Researcher: The target is an HTH AraC/XylS-type domain-containing protein from Prevotellaceae, possibly just one domain of it: MDTVNKDKKERKVDFNLIADSGVADYSDGDIIVIDKLGVKPINENIKLDMILMVFCTKGRMQCDINEKTYMANAGDVIICLPNSYLSNYLISPDFESHIIGLSYSASQRKISLTSDALDIFSYVAQNPIVHLDAERQVLMSKYYSMISHKINNPHGLFHKEIMHGIFECAFYELCALISPHIQYEFGGGNIKQANLIFKKFIDELSKNEGRMRSVKFYAERLCITPKYLSFISKSVSQKTALYWVHDYTMKAIVRYLKYSNMSIKEISEKLEFPNLSFFGKFTKGHLGVSPTEFRKRQSIKKEGQ

The starting design is a 77-residue minibinder: MESLMILYMNLTKKEFKEVIKKYKKLKGKGVGYDYLKNKDGTVDFLLWFDKEDIKKFNQEDQEALLYIFFIYLAKLR

The two are predicted to dock like this:
């Protein structure tokens, strides 16, 4: 009984709820700042609803981000994106950090969505630890000291706007630091070419409307081997080329069963199946019921209209 | 070379419902999609767009795309 409740409680804890509990040195609904001095994690498992940046100033930290283990040392920044799961925290006894968070809603309003931003986020998702050289560590500490000063001097007109301005400068400095690494990760022609080939494959599937069920046919149209097309399909979509061929055939079958008056035999012939037996086995294998039974269930729905 | 992005996601039923809702705001903005519902209730989902088409996006479109994009990133291996 109690064990099940503890497991569910740990999985349900929202980082924003933790931030609102008074552990943050600053919170305005958009940005949180936690000056973590020996503070242990409140929960073992966290699903983020924010962009989280952990500036490791002393010691080391190990954690799992989306089931992969990472280690950060002094001078590193850990960048976690919304929807990430954080778990298995281990910190050294001398661990010190600054934590700055940008809420999910603020990230949507404040981040200009550009081609560069998508590339930076893609890189960070796979490379959440950013190593800062000595010069960059000094620069980032200067931004943090300005933030810290504003936290300690919260009075005056435009306080929130000034805090956000300093944060935005620091954020874009960090992005600029990351940008040179993007070319090595995404500058390989294979990824861009794979996307192009796969999109052309999907376009050919669309044009043929389920009538051509040979991977070889599509590979020839794309001027590549069937093996390479299957490799690309798996790389881009996690599914084989044959999987997508069959998917498009089934879309066509379902469309004709639902929205036409064609007989089962006419559908089979329209989609160029060798015979009705093959069509029936193919369709039942994918739908779990015969084409006739599937259509019967759809007719009941049409009568209710 | 092209700036085409293809985002593959295996979505829960709940996630698929939200992703489709966000996609409807992107319809007609050069963003395409395809999906297949699996027997276990999950959905294999593809979203594609040209990164240069982002210039045509208003704030609401950007929020919709970023929502889907953060789901995609959390599912990367």
């Amino acid at each position: 009984m109690d064990t099940v409740n503890k497991d569910k409680k740990e999985r349900k804890v929202d980082f924003n709820l933790i931030a609102d509990s008074g552990v943050a040195d600053y919170s305005d609904g958009d940005i949180i700042v936690i000056d973590k001095l020996g503070v242990k994690p409140i929960n073992e498992n966290i699903k983020l609803d924010m962009i989280l940046m952990v500036f490791c100033t002393k010691g080391r930290m190990q954690c799992d981000i989306n089931e992969k283990t990472y280690m950060a040392n002094a001078g590193d920044v850990i960048i976690c994106l919304p929807n990430s799961y954080l778990s298995n925290y281990l910190i050294s006894p001398d661990f010190e950090s600054h934590i700055i968070g940008l809420s999910y809603s603020a990230s949507q309003r404040k981040i200009s969505l550009t081609s560069d931003a998508l590339d930076i986020f893609s890189y960070v998702a796979q490379n959440p630890i950013v190593h800062l050289d000595a010069e960059r560590q000094v620069l980032m500490s200067k931004y943090y000291s300005m933030i810290s000063h504003k936290i300690n001097n919260p009075h005056g007109l435009f306080h929130k706007e000034i805090m956000h301005g300093i944060f935005e400068c620091a954020f874009y400095e960090l992005c600029a630091l990351i940008s040179p690494h993007i070319q090595y990760e995404f500058g390989g022609g294979n990824i861009k070419q794979a996307n192009l080939i796969f999109k052309k494959f999907i376009d050919e599937l669309s044009k043929n409307e389920g009538r051509m069920r040979s991977v070889k046919f599509y590979a020839e149209r794309l001027c590549i081997t069937p093996k390479y097309l299957s490799f690309i399909s798996k790389s881009v979509s996690q599914k084989t080329a044959l999987y997508w061929v069959h998917d498009y055939t089934m879309k066509a079958i379902v469309r004709y069963l639902k929205y036409s008056n064609m007989s089962i035999k006419e559908i089979s012939e329209k989609l160029e199946f060798p015979n009705l037996s093959f069509f029936g086995k193919f369709t039942k294998g994918h739908l779990g019921v015969s084409p006739t039974e599937f259509r019967k269930r759809q007719s009941i729905k049409k009568e209710g209209q | 070379m092209e700036s085409l992005m293809i985002l593959y996601m295996n979505l829960t039923k709940k996630e698929f419902k939200e992703v489709i809702k966000k996609y409807k705001k992107l319809k007609g903005k050069g963003v395409g999609y395809d999906y297949l519902k699996n027997k276990d209730g999950t959905v294999d989902f593809l979203l594609w767009f040209d990164k240069e088409d982002i210039k045509k996006f208003n704030q609401e479109d950007q929020e919709a795309l970023l929502y889907i994009f953060f789901i995609y990133l959390a599912k990367l291996r």

Where do they meet?

Modeller: The binder's strands lie against a helical surface that includes target N195, F198, W244 and K251. Its helices mainly meet another patch, around target Q108, L113, L118 and F121. All structures and binding effects here are computed, not measured. Each design is compared with its parent, the best so far.

Researcher: What happens with L to Y at position 4 and Y to Q at position 8? L4 touches target N195 and K199, with a backbone hydrogen bond to N195, and Y8 rests on target S237 and Q238.

Modeller: That is a predicted loss. The binder shifts, Y4 lands on target F231, Q8 has little contact, and binder I6 leaves its site. The first strand may not accommodate these side chains in its original position.

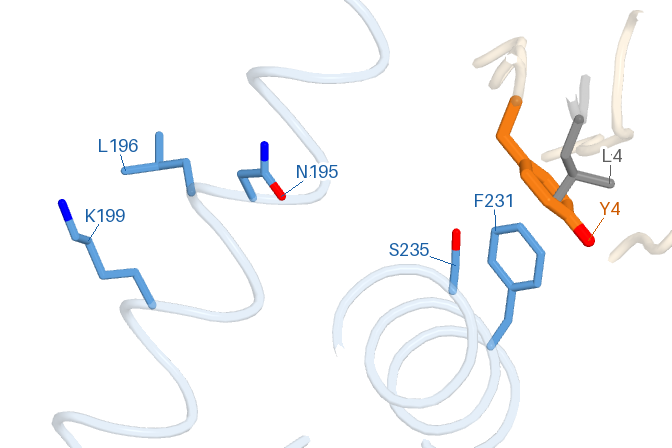
L to Y at position 4, with the old side chain gray, the new one orange, and target residues including N195, K199 and F231 blue. These views use one predicted model apiece and draw its polar contacts as dashes; the discussion ignores those that don't recur across predictions.

Researcher: And L to T at position 36 with F to W at position 70? L36 touches target Y243 and D247, while F70 sits against target L81, P82, Y104 and F121.

Modeller: The pair gives a predicted gain and becomes the parent. T36 hydrogen-bonds to target D247 and K251. W70 keeps the old contacts, adds target I51 and I111, and hydrogen-bonds to Q108. A hydroxyl plausibly suits the charged patch, and an indole offers more surface plus a donor, but their contributions cannot be separated.

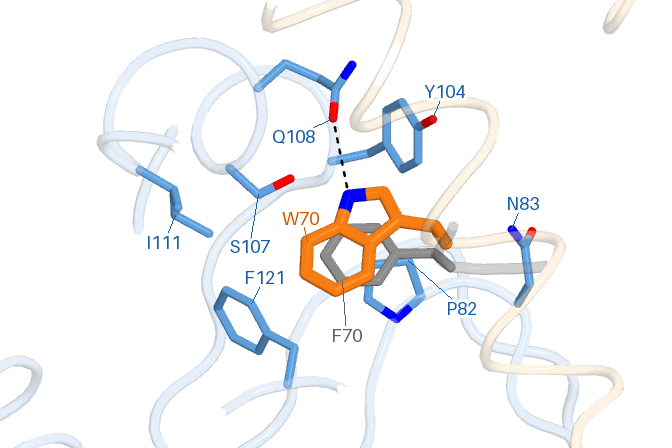
F to W at position 70, with target P82, Y104, Q108, I111 and F121.

Researcher: What about K to Y at position 51 and L to F at position 66? Binder K51 touches target S115 and L118 and forms a salt bridge with D119. L66 contacts target Q108 and L113.

Modeller: A loss is predicted, so the parent stays. Y51 trades the salt bridge for a hydrogen bond. F66 reaches target I111, while binder W70 loses that contact and its bond to Q108, suggesting the rings compete for room.

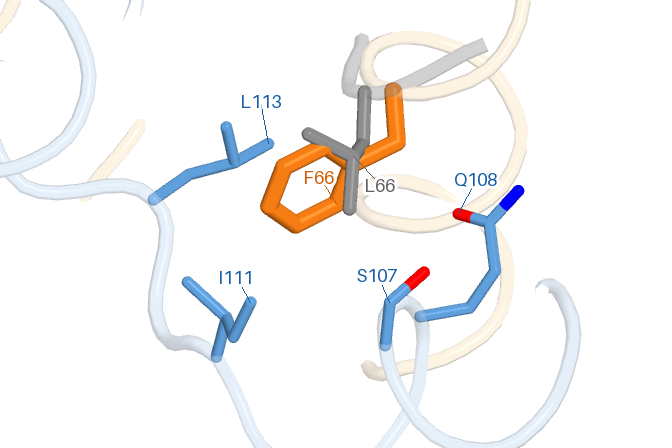
L to F at position 66, with target Q108, I111 and L113.

Researcher: Take Y to D at position 35, N to Y at position 38 and A to V at position 74. Y35's backbone bonds to target K251, N38 grazes target Y243, and A74 touches target N83.

Modeller: Together they bring a predicted loss. V74 adds target S84, but Y38 remains peripheral and D35 only brushes K251. The missing backbone bond may matter.

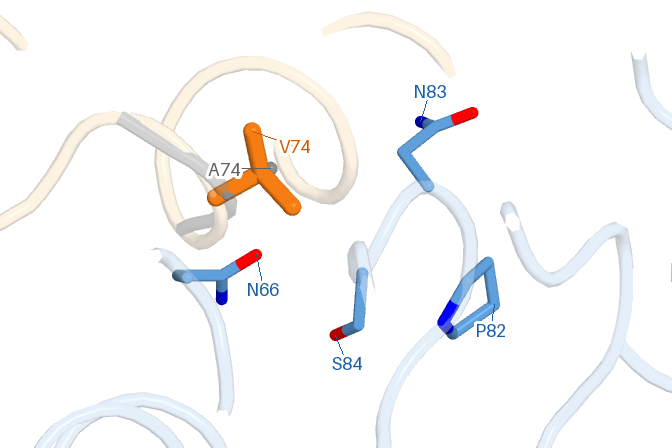
A to V at position 74, with target N83 and S84.

Researcher: How about Y to L at position 8, L to T at position 76 and R to Y at position 77? In the parent, Y8 contacts target S237, Q238, K239 and W244, and L76 touches target Q126. R77 forms a salt bridge with target E67 and a backbone bond to K68.

Modeller: The predicted loss is large. L8 and T76 find no stable partners, and Y77 moves to target A125 and Q126. Giving up both a broad aromatic contact and a charge pair probably contributes.

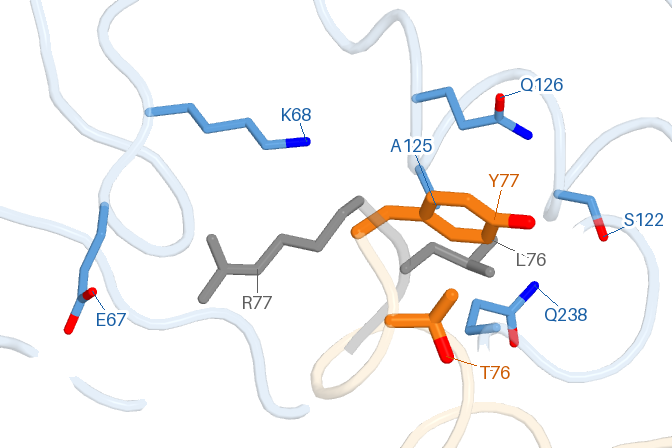
R to Y at position 77 and L to T at position 76, with target E67, K68, A125 and Q126.

Researcher: Consider K to T at position 51, I to R at position 54 and Q to F at position 62. K51 pairs with target D119, I54 covers target L113 and L118, and Q62 hydrogen-bonds to the L113 backbone.

Modeller: This comes out as a predicted loss. T51 touches only target T114, R54 makes glancing contacts, and F62 meets L113 without the bond. Arginine seems ill suited to those leucines, and both polar links are gone.

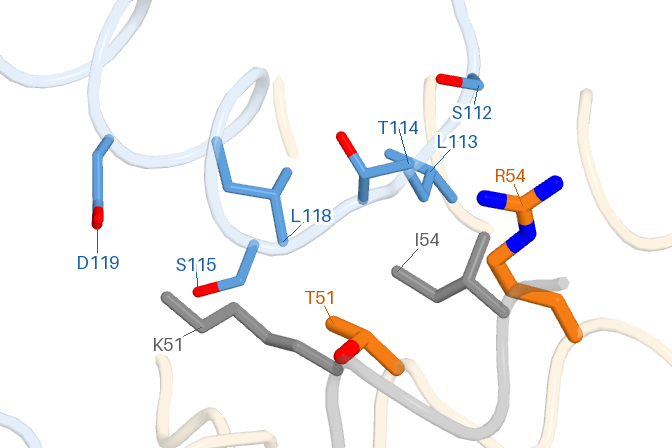
K to T at position 51 and I to R at position 54, with target L113, T114, L118 and D119.

Researcher: What of D to L at position 44, K to H at position 51 and E to T at position 63? D44 hydrogen-bonds to target Y243, K51 has its salt bridge, and E63 touches target Q108, bonding through its backbone.

Modeller: They produce a large predicted loss. T63 preserves the Q108 contacts, but L44 cannot make the Y243 bond. H51, shorter and mostly neutral, no longer pairs with target D119. Those two missing interactions are plausible causes.

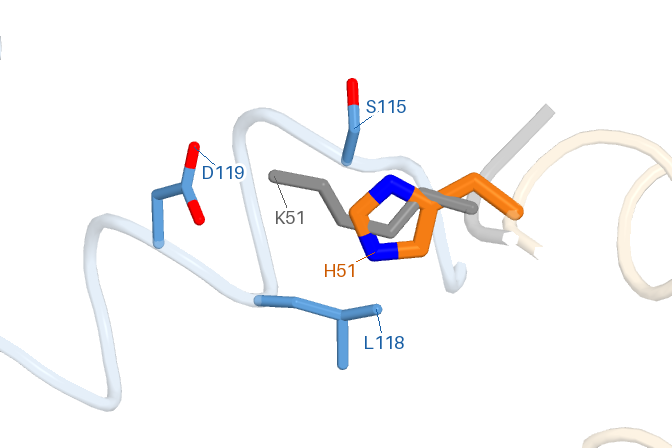
K to H at position 51, with target S115, L118 and D119.

Researcher: Suppose we take L to P at position 4, D to E at position 34 and W to F at position 70. L4 lies on target N195 and K199, D34 bonds to target Y248 and K251, and W70 spans the pocket by target Y104.

Modeller: Again there is a large predicted loss. P4 retains the backbone bond to N195, though proline fits strands poorly. E34 keeps the K251 salt bridge without the Y248 bond. F70 gives up target I51, I111 and Q108, which fits a preference for tryptophan without isolating it.

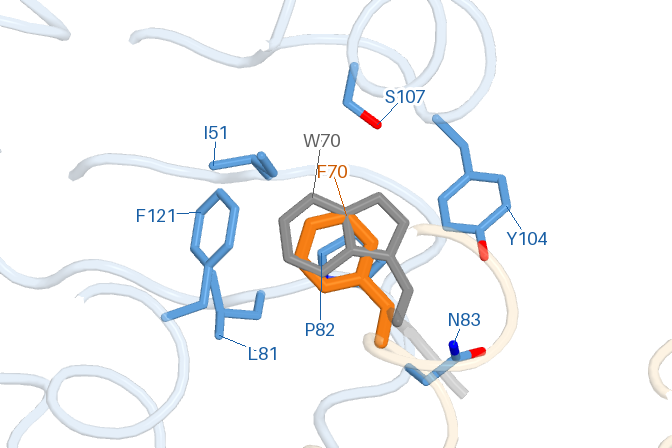
W to F at position 70, with target I51, L81, P82, Y104 and F121.

Researcher: And L to R at position 4, D to S at position 44 and L to K at position 76? The old residues contact target N195 and K199, Y243, and Q126, respectively.

Modeller: The result is a large predicted loss, with the binder displaced. R4 and S44 hardly engage, K76 ends up at target N190, and binder I6 loses target N195 and F198. Arginine near K199 may be repelled.

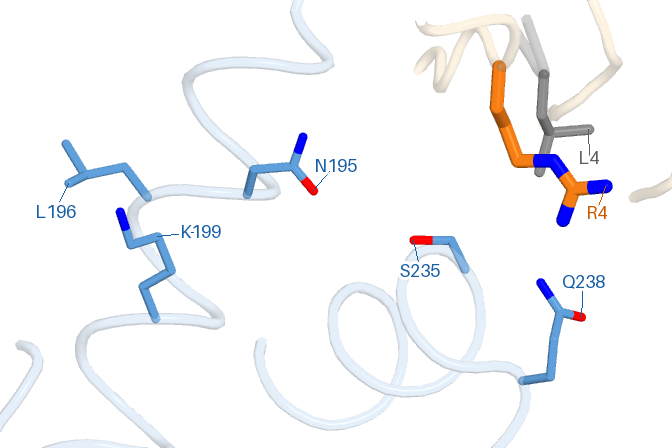
L to R at position 4, with target N195, K199, S235 and Q238.

Researcher: What about I to K at position 6, F to I at position 49 and Q to N at position 59? I6 sits against target N195, F198 and V236, F49 touches target L118, and Q59 bonds to the backbone of target Q108.

Modeller: A large loss is predicted. The binder moves, and none of the new residues holds a contact. Burying lysine against F198 and V236 would likely be costly, and the shorter I49 and N59 may fall short of their partners.

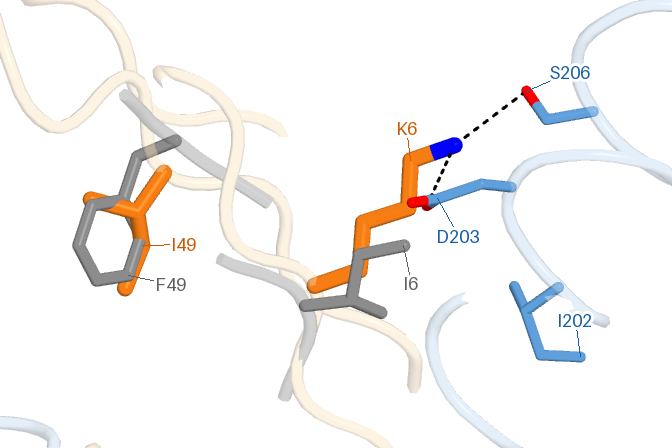
I to K at position 6 and F to I at position 49, with the old binder overlaid on the new pose and target I202, D203 and S206.

Researcher: How do Q to M at position 62, L to F at position 73 and R to K at position 77 fare? Q62 bonds to target L113, L73 contacts target F121, S122 and A125, and R77 pairs with target E67.

Modeller: They amount to a predicted loss. M62 adds target S112 and F73 adds target L81, yet the L113 bond disappears and K77 only grazes E67. Extra packing apparently fails to replace those polar links.

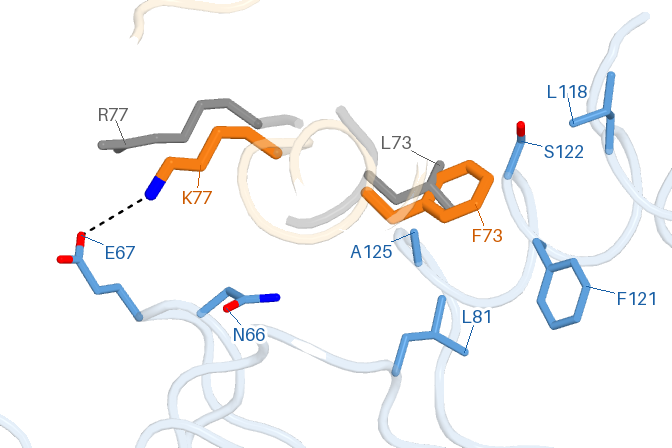
L to F at position 73 and R to K at position 77, with target E67, L81, F121 and A125.

Researcher: And W to I at position 48 with Q to R at position 62? W48 rests on target K199, and Q62 has its bond to the L113 backbone.

Modeller: Here the prediction is a loss. Both new residues keep their neighbours, but R62 lacks the hydrogen bond, as F62 and M62 do. Glutamine's geometry may be important, though losing the large ring beside K199 could also count.

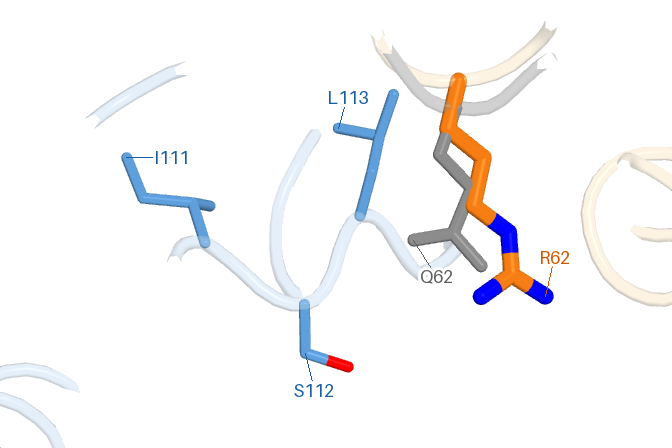
Q to R at position 62, with target I111, S112 and L113.

Researcher: What happens with L to I at position 4, I to V at position 54 and K to E at position 55? L4 touches target N195 and K199, I54 touches target L113 and L118, and K55 has no lasting contact.

Modeller: This is a predicted gain, and all three carry into the new parent. I4 retains just the backbone bond to N195, and V54 just L113. E55 meets target T114, and binder L46 reaches target I202. The contacts don't clearly explain the gain, though isoleucine's preference for strands might help.

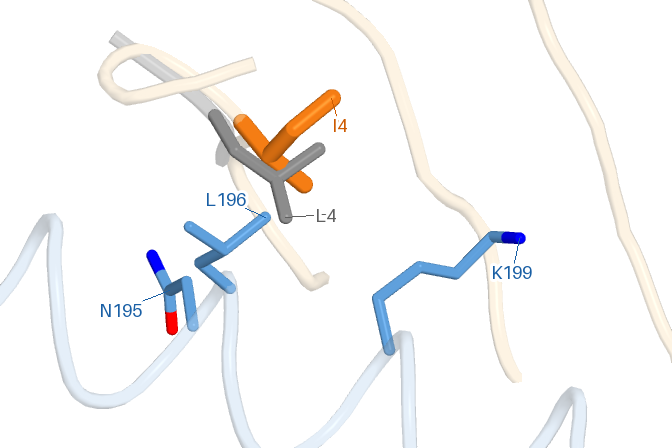
L to I at position 4, with target N195, L196 and K199.

Researcher: Take K to R at position 39, E to H at position 63 and F to I at position 69. K39 bonds to the target G285 backbone and touches L287, E63 contacts target Q108, and F69 covers target L118 and F121.

Modeller: That set yields a predicted loss. R39 keeps its bond but loses L287, and I69 touches target L113 instead of the old pair. H63 bonds to Q108's backbone, while binder Q59 and W70 lose their bonds to that residue. Thinner hydrophobic packing is one likely cost.

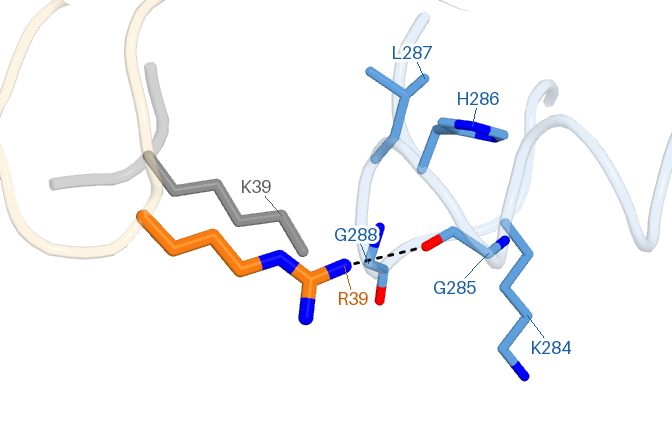
K to R at position 39, with target G285, H286 and L287.

Researcher: What about F to L at position 57 and E to Q at position 63? F57 has no consistent target contact, and E63's backbone bonds to target Q108.

Modeller: The prediction is essentially unchanged, and the parent stays. L57 remains unengaged. Q63 adds a bond to Q108's backbone as binder Q59 loses one, which looks like an even exchange.

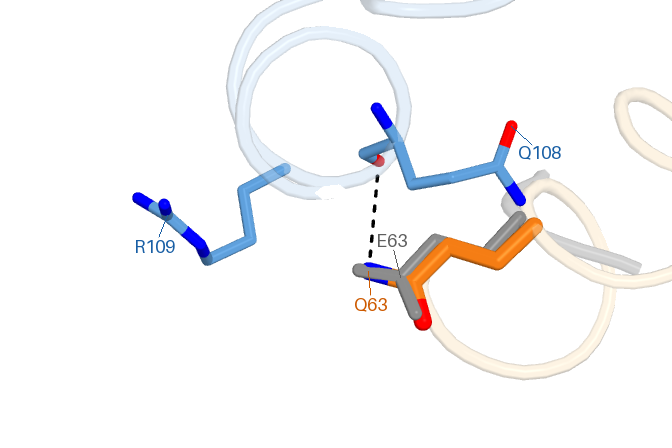
E to Q at position 63, with target Q108 and R109.

Researcher: Which design is best overall?

Modeller: The one carrying I4, T36, V54, E55 and W70, a large predicted gain over the start: MESIMILYMNLTKKEFKEVIKKYKKLKGKGVGYDYTKNKDGTVDFLLWFDKEDVEKFNQEDQEALLYIFWIYLAKLR

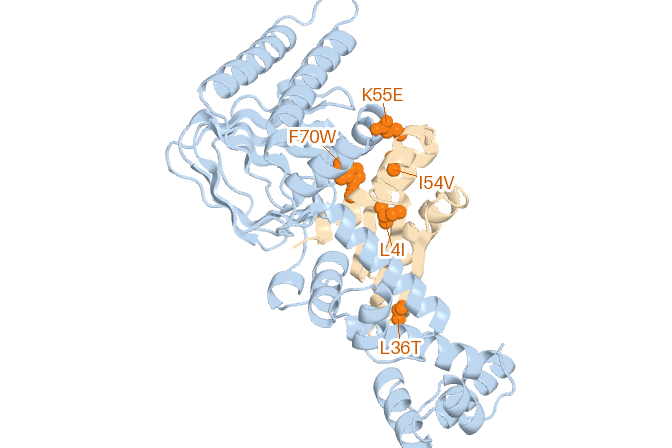
The whole final complex, with the target pale blue, the binder pale orange, and side chains that differ from the start as orange spheres.

Researcher: So what does this target want from a binder?

Modeller: Changes come in groups, so individual preferences are inferences. Along the binder's strands, the predictions favor an aliphatic residue at position 4, hydrophobic I6 against target F198 and V236, and aromatic Y8 by target W244. They favor polar partners for target Y243, D247, Y248 and K251, supplied by D44, T36 and D34.

On the helices, they favor W70 in the pocket by target Y104, with L66, F69 and L73 covering the surface around target L113, L118 and F121. Binder K51 offers a positive charge to target D119, and Q62 a hydrogen bond to the L113 backbone.

They argue against proline or positive charge at position 4, lysine at position 6, extra bulk beside W70, and trading salt bridges or hydrogen bonds for packing alone.